The starting design is a 125-residue nanobody modelled against a largely helical face of its target, a carrier domain-containing protein. All structures and binding effects described here are computed, not measured.

Target sequence: MPDAIETAARSALAQVLPQDLPPEAIDPDADLEHLGLTSLNKVLFLTSVCDRVQVGLHHFTEHDLAAMRTLGQVVTALSRHAEVH

Starting design: QVQLQESGGGLVQAGGSLRLSCTTSGFTSRNILLSWFRQAPGEEREFVGAIAWVFGITDYADSVKGRFTISRDNAKNTFYLQMNSLKTEDTAVYYCAADGLANLDYDDSESYRYWGQGTQVTVSS

This is the structural model for those sequences.
């Protein structure tokens, strides 16, 4: 479960970051805004990950999105709402 | 049937303001990305700005930041482009476009499935 979430998050994040980083090279503790992630891109990548791992977007408020400042925090937040299928 | 319809275009003097509307219908979810594009004669469609409907979060092209604002009225299923401090360079046909919220290429006009027919904005000097 967490491995699938991290894999999906890394893949989606690599697509939206302005840097040409492979998914596995993204530092999970790096500040996403400092890496160039816009607020809109954060929403879009979160939606993409949620669709892939079947987590409902309704679990997250705008405040929750603002609090997710790193890849690690995104993975942790998604894992809290992951459902067994 | 998803439908988008722009309105509010017209002739305006440089330095003036104009508000465009995009009325939407046929969406079954608020997990949608709404965008404005513009196209001047002989040019490709240019990204203007986007809004994530469910969160109200926006982004804008550098050329319009600080002058243009996107907003929404959920009761009317309508999105707006408020254009202030207009320049002659802003003259174009303005289009609203829509896709799902997972559209990671949101500034690329070719990534959108749904389009309005456009509304002309002409800024005179």
């Amino acid at each position: 479960m967490p491995d699938a979430i991290e894999t999906a998050a890394r893949s989606a994040l690599a697509q939206v970051l302005p840097q040409d980083l492979p998914p596995e090279a993204i530092d999970p503790d790096a500040d996403l805004e400092h890496l160039g992630l816009t607020s809109l891109n954060k929403v879009l990548f979160l939606t993409s990950v949620c669709d892939r791992v079947q987590v409902g977007l309704h679990h997250f408020t705008e405040h929750d999105l603002a609090a997710m400042r790193t890849l690690g925090q995104v993975v942790t937040a998604l894992s809290r709402h992951a459902e067994v299928h | 049937q998803v439908q988008l319809q722009e309105s509010g275009g017209g002739l305006v003097q440089a330095g003036g303001s104009l508000r465009l509307s995009c009325t939407t219908s046929g969406f079954t979810s608020r997990n949608i990305l709404l965008s404005w594009f513009r196209q001047a004669p002989g040019e490709e469609r240019e990204f203007v700005g986007a809004i994530a409907w469910v969160f109200g979060i926006t982004d804008y092209a550098d050329s319009v930041k600080g002058r243009f604002t996107i907003s929404r009225d959920n009761a009317k299923n309508t999105f707006y482009l408020q254009m202030n401090s207009l320049k002659t360079e802003d003259t174009a046909v303005y289009y609203c476009a829509a896709d799902g919220l997972a559209n990671l290429d949101y500034d690329d006009s070719e990534s959108y499935r749904y389009w309005g027919q456009g509304t002309q904005v002409t800024v005179s000097s």

Numbering runs sequentially along each chain, not by an antibody scheme. The binder's L33 in CDR1 and Y106 in CDR3 cover target L40 and L44, while F55 in CDR2 sits among target V43, L57, T61 and L65. Further along that face, the binder's L101 lies against target V43, L44 and T47, and its L104 reaches target Q15, V16 and L44. Each variant is compared with its parent, the best design so far.

## Variant 1

Does binding rise after L33T and A50V?

Prediction: No, it falls. In the parent, L33 rests on target L40 and L44, and A50 in CDR2 grazes L40. The variant cannot be placed reliably. The shorter, polar threonine may cover these leucines poorly, but neither substitution is isolated here.

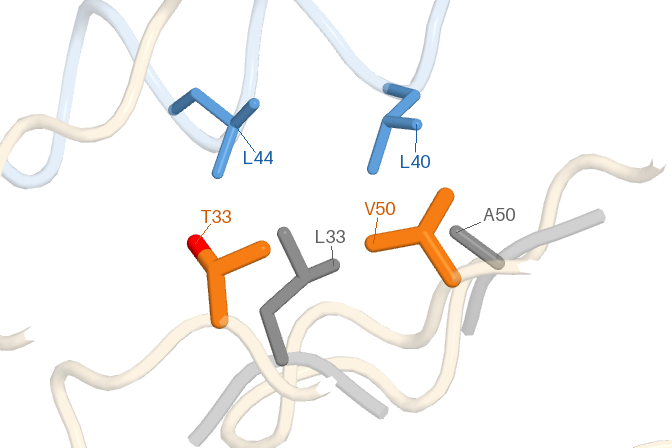
L33T and A50V beside target L40 and L44, with old side chains gray, new ones orange and target residues blue. Each close-up shows one of several predicted models, with close polar atoms joined by dashes; some don't hold up in repeat predictions, and the text doesn't count them.

## Variant 2

Does the variant with F55I and Y106N hold the target more tightly?

Prediction: Seemingly not; its grip loosens. Two aromatic rings go, one from around target V43 and L57, the other from L40, N41 and L44. No dependable pose emerges, and either loss could be responsible.

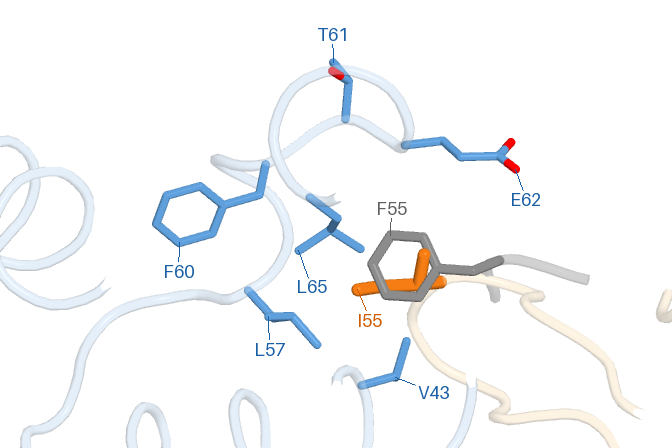
F55I with target V43, L57, T61 and L65.

## Variant 3

Is D59M favourable or unfavourable for binding?

Prediction: Neither; it looks neutral. Aspartate and methionine both lean on target L40 from CDR2, suggesting that this contact needs no charge. The binder's Y106 loses touch with target N41, and the parent is kept.

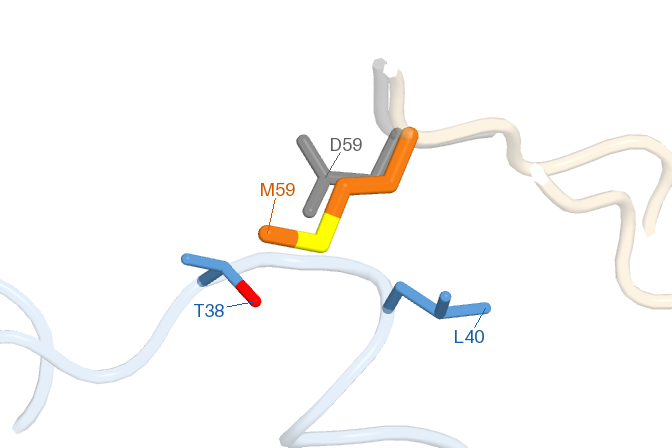
D59M beside target T38 and L40.

## Variant 4

Does F55V compromise binding?

Prediction: Yes, binding is compromised. Valine is probably too short to span target V43, L57, T61 and L65 as the ring does, though the variant's placement is too uncertain to show this.

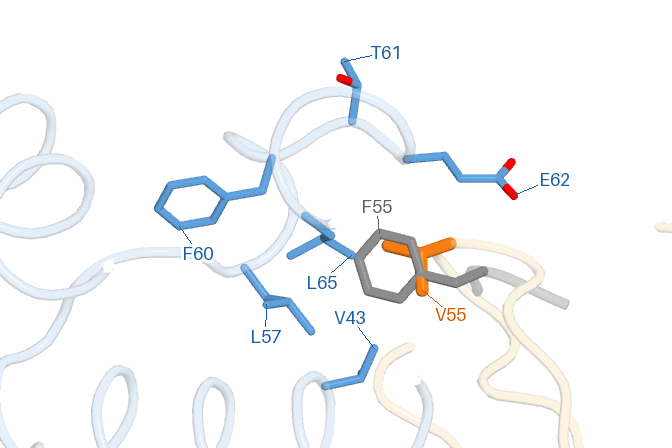
F55V with target V43, L57, T61 and L65.

## Variant 5

How do N31K and G100S affect the bound state?

Prediction: The bound state is stabilised. In CDR1, N31 only brushes target L57, whereas K31 lies against it and forms a salt bridge with target D51. Position 100 in CDR3 makes no lasting target contact before or after. The charge pair is a plausible cause, although serine could influence the loop's shape. Both substitutions are carried forward.

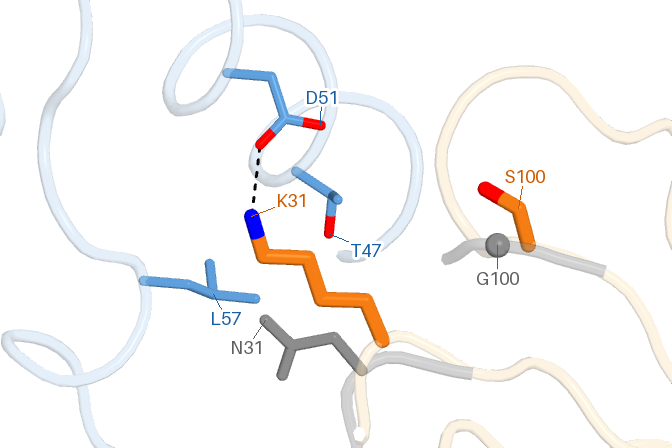
N31K and G100S with target T47, D51 and L57.

## Variant 6

Does binding rise after L33Q and A50S?

Prediction: No, it falls sharply, and no reliable pose is found. The parent's L33 contacts target L40, with A50 at the fringe. Two polar replacements probably suit that hydrophobic side chain poorly.

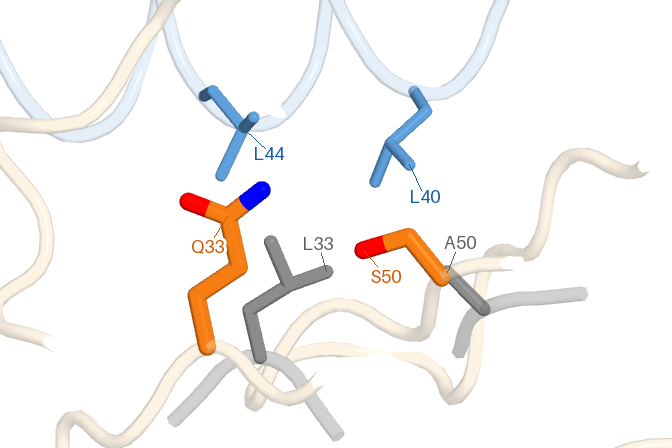
L33Q and A50S beside target L40 and L44.

## Variant 7

Does the L104R variant hold on more tightly?

Prediction: Seemingly yes. In this parent, L104 only skims target L44, and arginine likewise just skims N41 and L44. The binder's neighbouring N103 gains a hydrogen bond to target Q15, so the benefit may be indirect. This variant becomes the parent.

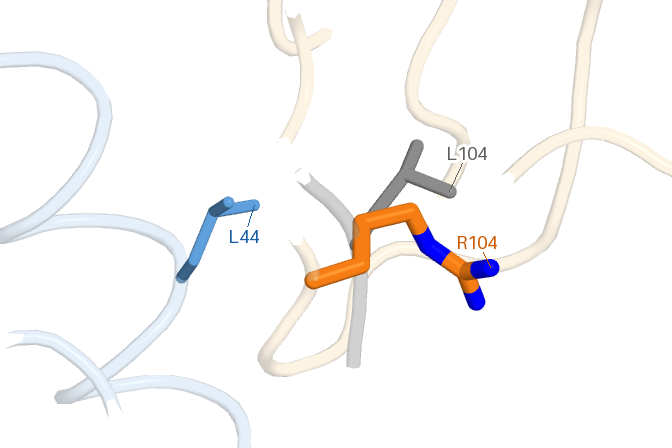
L104R beside target L44.

## Variant 8

Are V54T, A102G and Y106P together favourable or unfavourable?

Prediction: Strongly unfavourable. P106 still meets target L40 and L44 but lacks tyrosine's hydrogen bond to T38 and its contact with N41. Binder positions 54 and 102 remain marginal to the interface. Proline and glycine may also disturb the CDR3 backbone, and the effects cannot be separated.

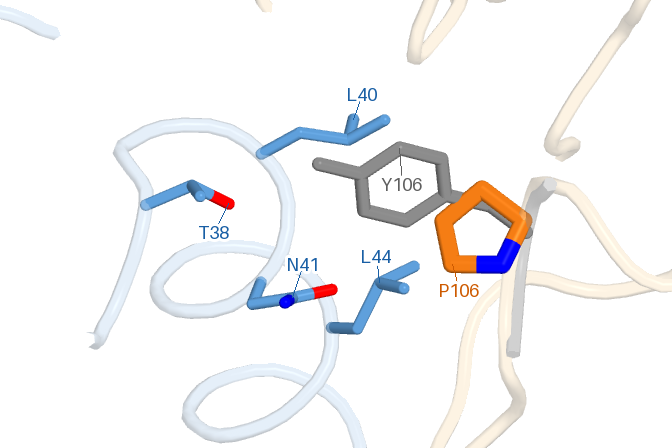
Y106P with target T38, L40, N41 and L44.

## Variant 9

Do A102T and Y106N compromise binding?

Prediction: Yes, they weaken it. Of tyrosine's target partners, T38, L40, N41 and L44, N106 keeps only L40. T102 lightly touches target L44, as alanine does, and also D51. Lost coverage at 106 is the likelier cause, though it is not isolated.

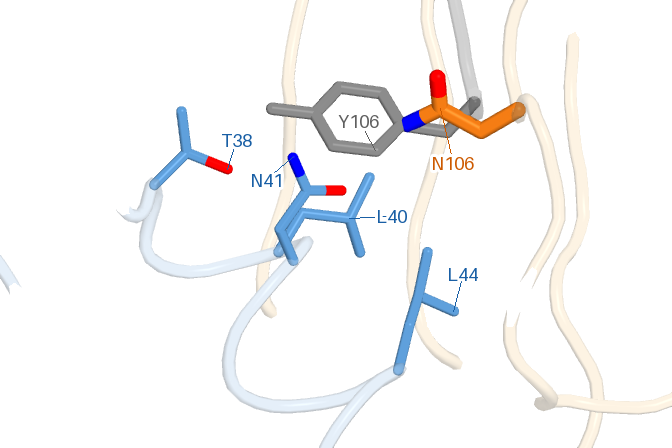
Y106N with target T38, L40, N41 and L44.

## Variant 10

What is the impact of Y106M on the bound state?

Prediction: The bound state is destabilised. Methionine preserves the contacts with target L40, N41 and L44 but has no hydroxyl to bond with T38. That bond appears to matter in this parent.

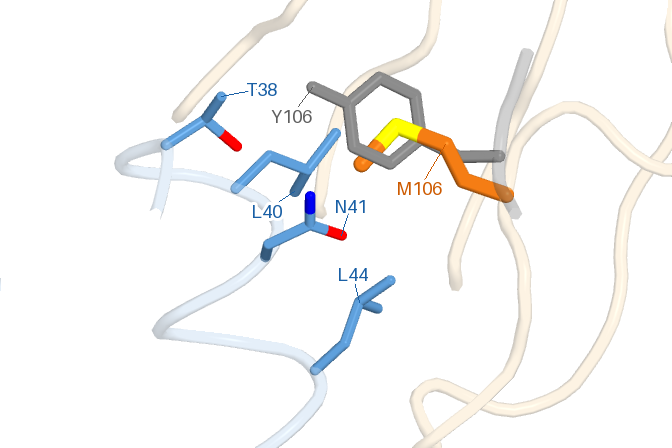
Y106M with target T38, L40, N41 and L44.

## Variant 11

Does binding rise after A102K?

Prediction: No, it stays flat. Like alanine, lysine stays at the edge of target L44, and it also brushes S48. The binder's N103 gains a backbone hydrogen bond to target S48 with no evident benefit, so the parent stays.

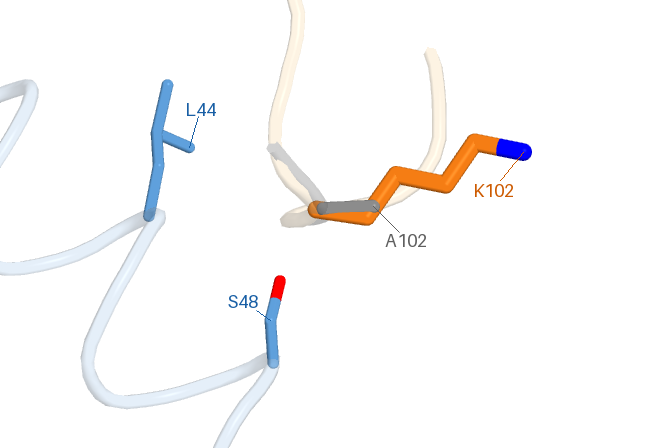
A102K beside target L44 and S48.

## Variant 12

Does F55V, made in the current parent, give a tighter hold?

Prediction: Seemingly not; the grip loosens. F55 touches target V43, L57, F60, T61, E62 and L65, while valine reaches only V43. The binder's K31 also parts from target L57, and its L101 from target V43, suggesting that the ring helps seat the other loops.

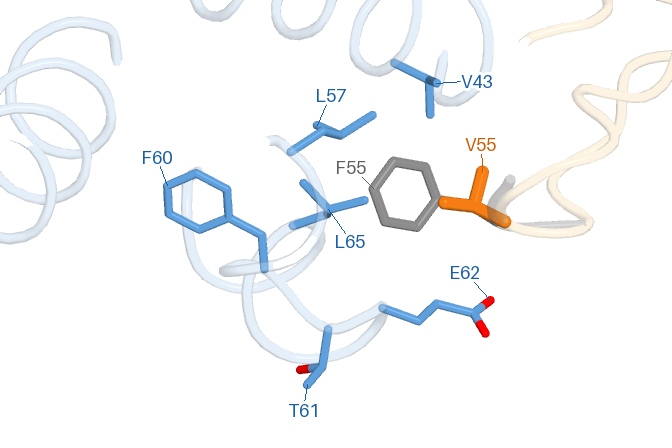
F55V with target V43, L57, F60, T61, E62 and L65.

## Variant 13

Is K31N with Y106M favourable or unfavourable?

Prediction: Unfavourable. The salt bridge to target D51 disappears, as do tyrosine's links to target T38 and N41. Elsewhere, binder L101 loses target L44, and binder N103 its bond to target Q15. These losses probably add up.

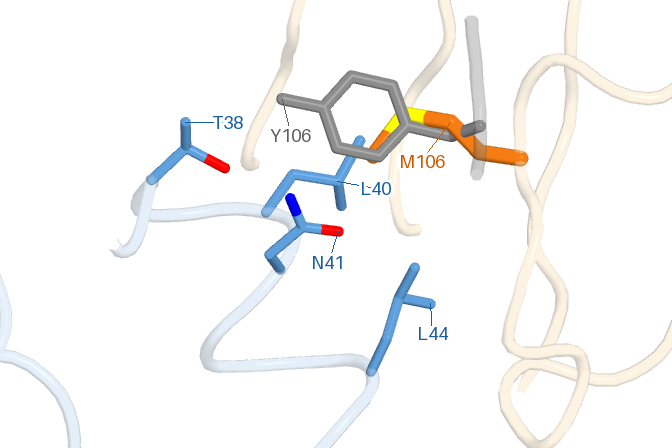
Y106M beside target T38, L40, N41 and L44.

## Variant 14

Does F55Y compromise binding?

Prediction: It doesn't; it strengthens it. Tyrosine keeps all of phenylalanine's contacts and adds hydrogen bonds to the backbone of target L57 and F60. The ring seems to fill the hydrophobic pocket while its hydroxyl finds polar partners in the main chain. F55Y is carried forward.

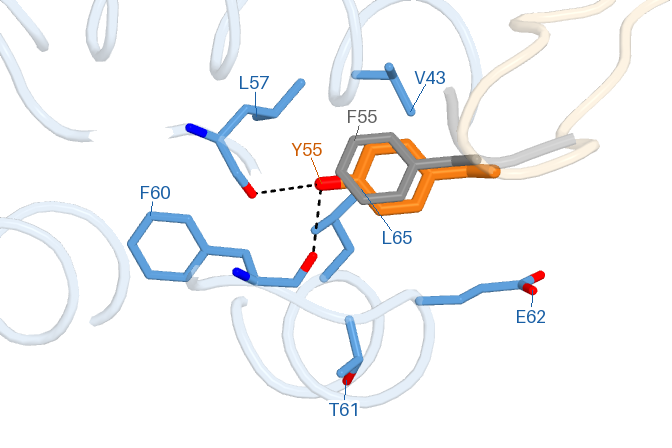
F55Y with target V43, L57, F60, T61, E62 and L65.

## Variant 15

How do K31N, R104L and Y106M together affect the bound state?

Prediction: The bound state is stabilised. Where arginine makes only glancing contact, L104 nestles among target A12, Q15, V16, L44 and S48, and binder A102 settles onto target T47 and S48. The salt bridge to target D51 is lost, along with hydrogen bonds to target T38 and L57 and some contact with N41 and V43.

K31N with Y106M fares worse in variant 13, so a well-seated leucine plausibly outweighs these losses, although this parent also differs in having Y55. Since L104R helps in variant 7, the preference at 104 seems to depend on the surrounding residues. All three substitutions are carried forward.

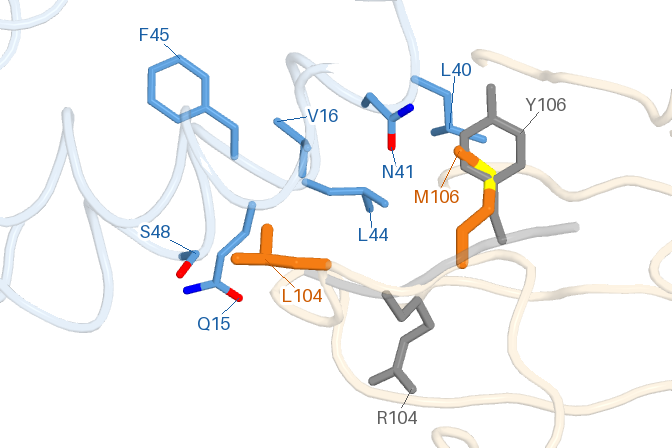
R104L and Y106M with target Q15, V16, L40, N41, L44 and S48.

## Variant 16

Does binding rise after L104Y?

Prediction: No, it falls steeply. Tyrosine gains a hydrogen bond to target Q15 and still touches V16 and L44, but loses A12 and S48. Binder A102 also leaves target S48. The rigid ring probably fits this site less closely than leucine.

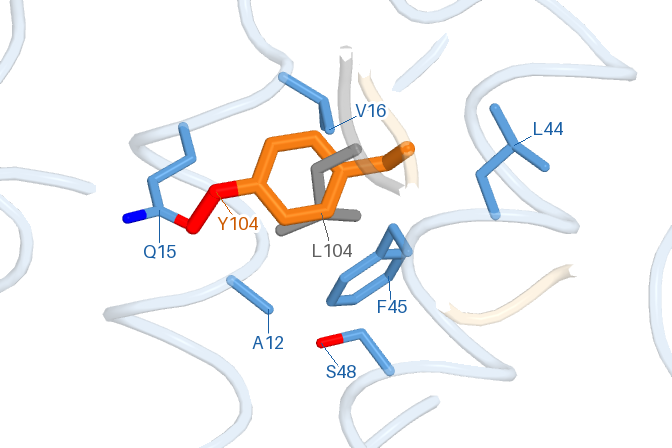
L104Y with target A12, Q15, V16, L44 and S48.

## Variant 17

Does the A50V variant grip the target more tightly?

Prediction: Seemingly not; its grip loosens greatly. Valine presses on target L40, which alanine only grazes, while binder L33 loses its own contact with L40. The extra bulk appears to displace a more useful interaction.

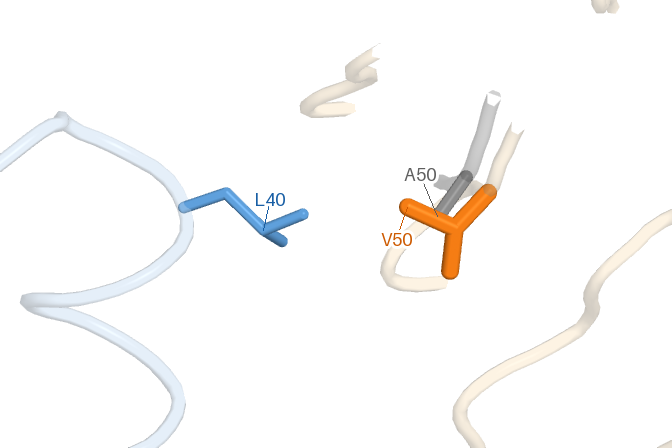
A50V beside target L40.

## Variant 18

Is Y55R favourable or unfavourable for binding?

Prediction: Strongly unfavourable. Y55 rests against target V43, L57, T61 and L65 and bonds to the backbone of F60. A flexible, charged arginine is presumably ill suited to this mostly hydrophobic pocket, though there is no trustworthy pose to inspect.

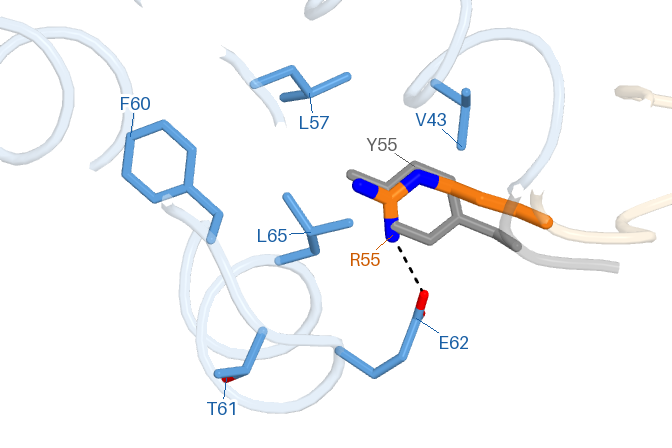
Y55R with target V43, L57, F60, T61 and L65.

## Variant 19

Do A50L and L101R compromise binding?

Prediction: Yes, severely. Leucine adds bulk beside target L40, and arginine brings charge to where L101 covers target V43, L44 and T47. Either could be harmful, and the pose is too uncertain to tell.

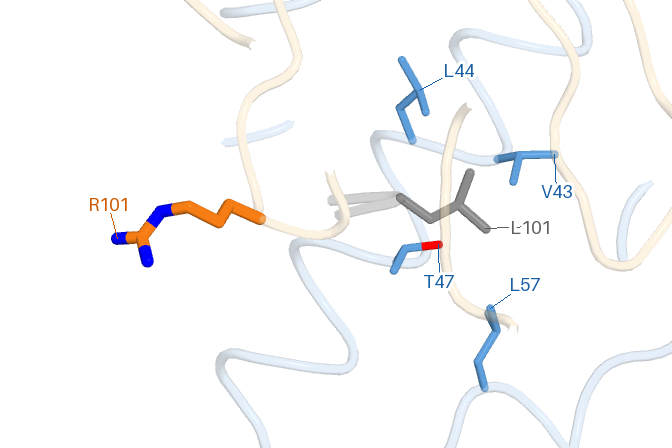
L101R, with the variant laid onto the parent's pose, beside target V43, L44, T47 and L57.

## The best design

Variant 15 is the best overall, with a confidently modelled interface and far better predicted binding than the start. Positions 31 and 104 are back at their starting residues, so its net substitutions are F55Y, G100S and Y106M.

Final design: QVQLQESGGGLVQAGGSLRLSCTTSGFTSRNILLSWFRQAPGEEREFVGAIAWVYGITDYADSVKGRFTISRDNAKNTFYLQMNSLKTEDTAVYYCAADSLANLDMDDSESYRYWGQGTQVTVSS

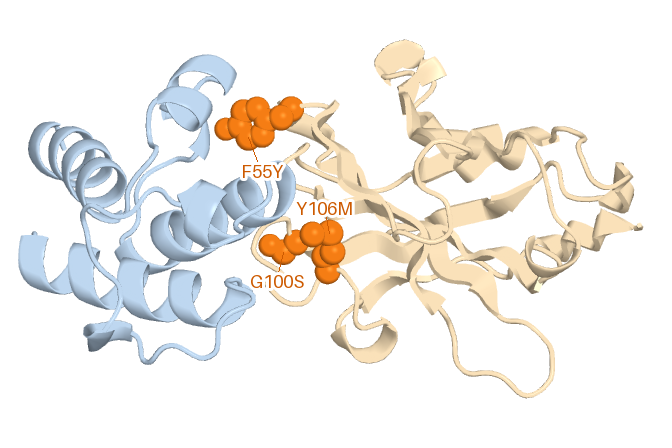
The final complex, with the target pale blue, the binder pale orange and the side chains that differ from the start as orange spheres.

## What this target wants

The predictions favour close hydrophobic coverage of target L40, V43 and L44, supplied by the binder's L33, L101 and M106, with I57 alongside. At binder position 55 they favour an aromatic ring, best of all tyrosine, which also bonds to the target backbone.

Binder positions 104 and 106 are best judged together. Leucine at 104 is favoured when it seats against target A12, Q15 and V16, as it does alongside M106. With R104, tyrosine beats methionine at 106. A salt bridge from position 31 is dispensable, and positions 59 and 102 tolerate methionine and lysine respectively.

The predictions argue against valine or arginine at 55, tyrosine at 104 and added bulk at 50. Polar residues at 33, arginine at 101, and proline or asparagine at 106 also look risky, though each is seen only in combination with other substitutions.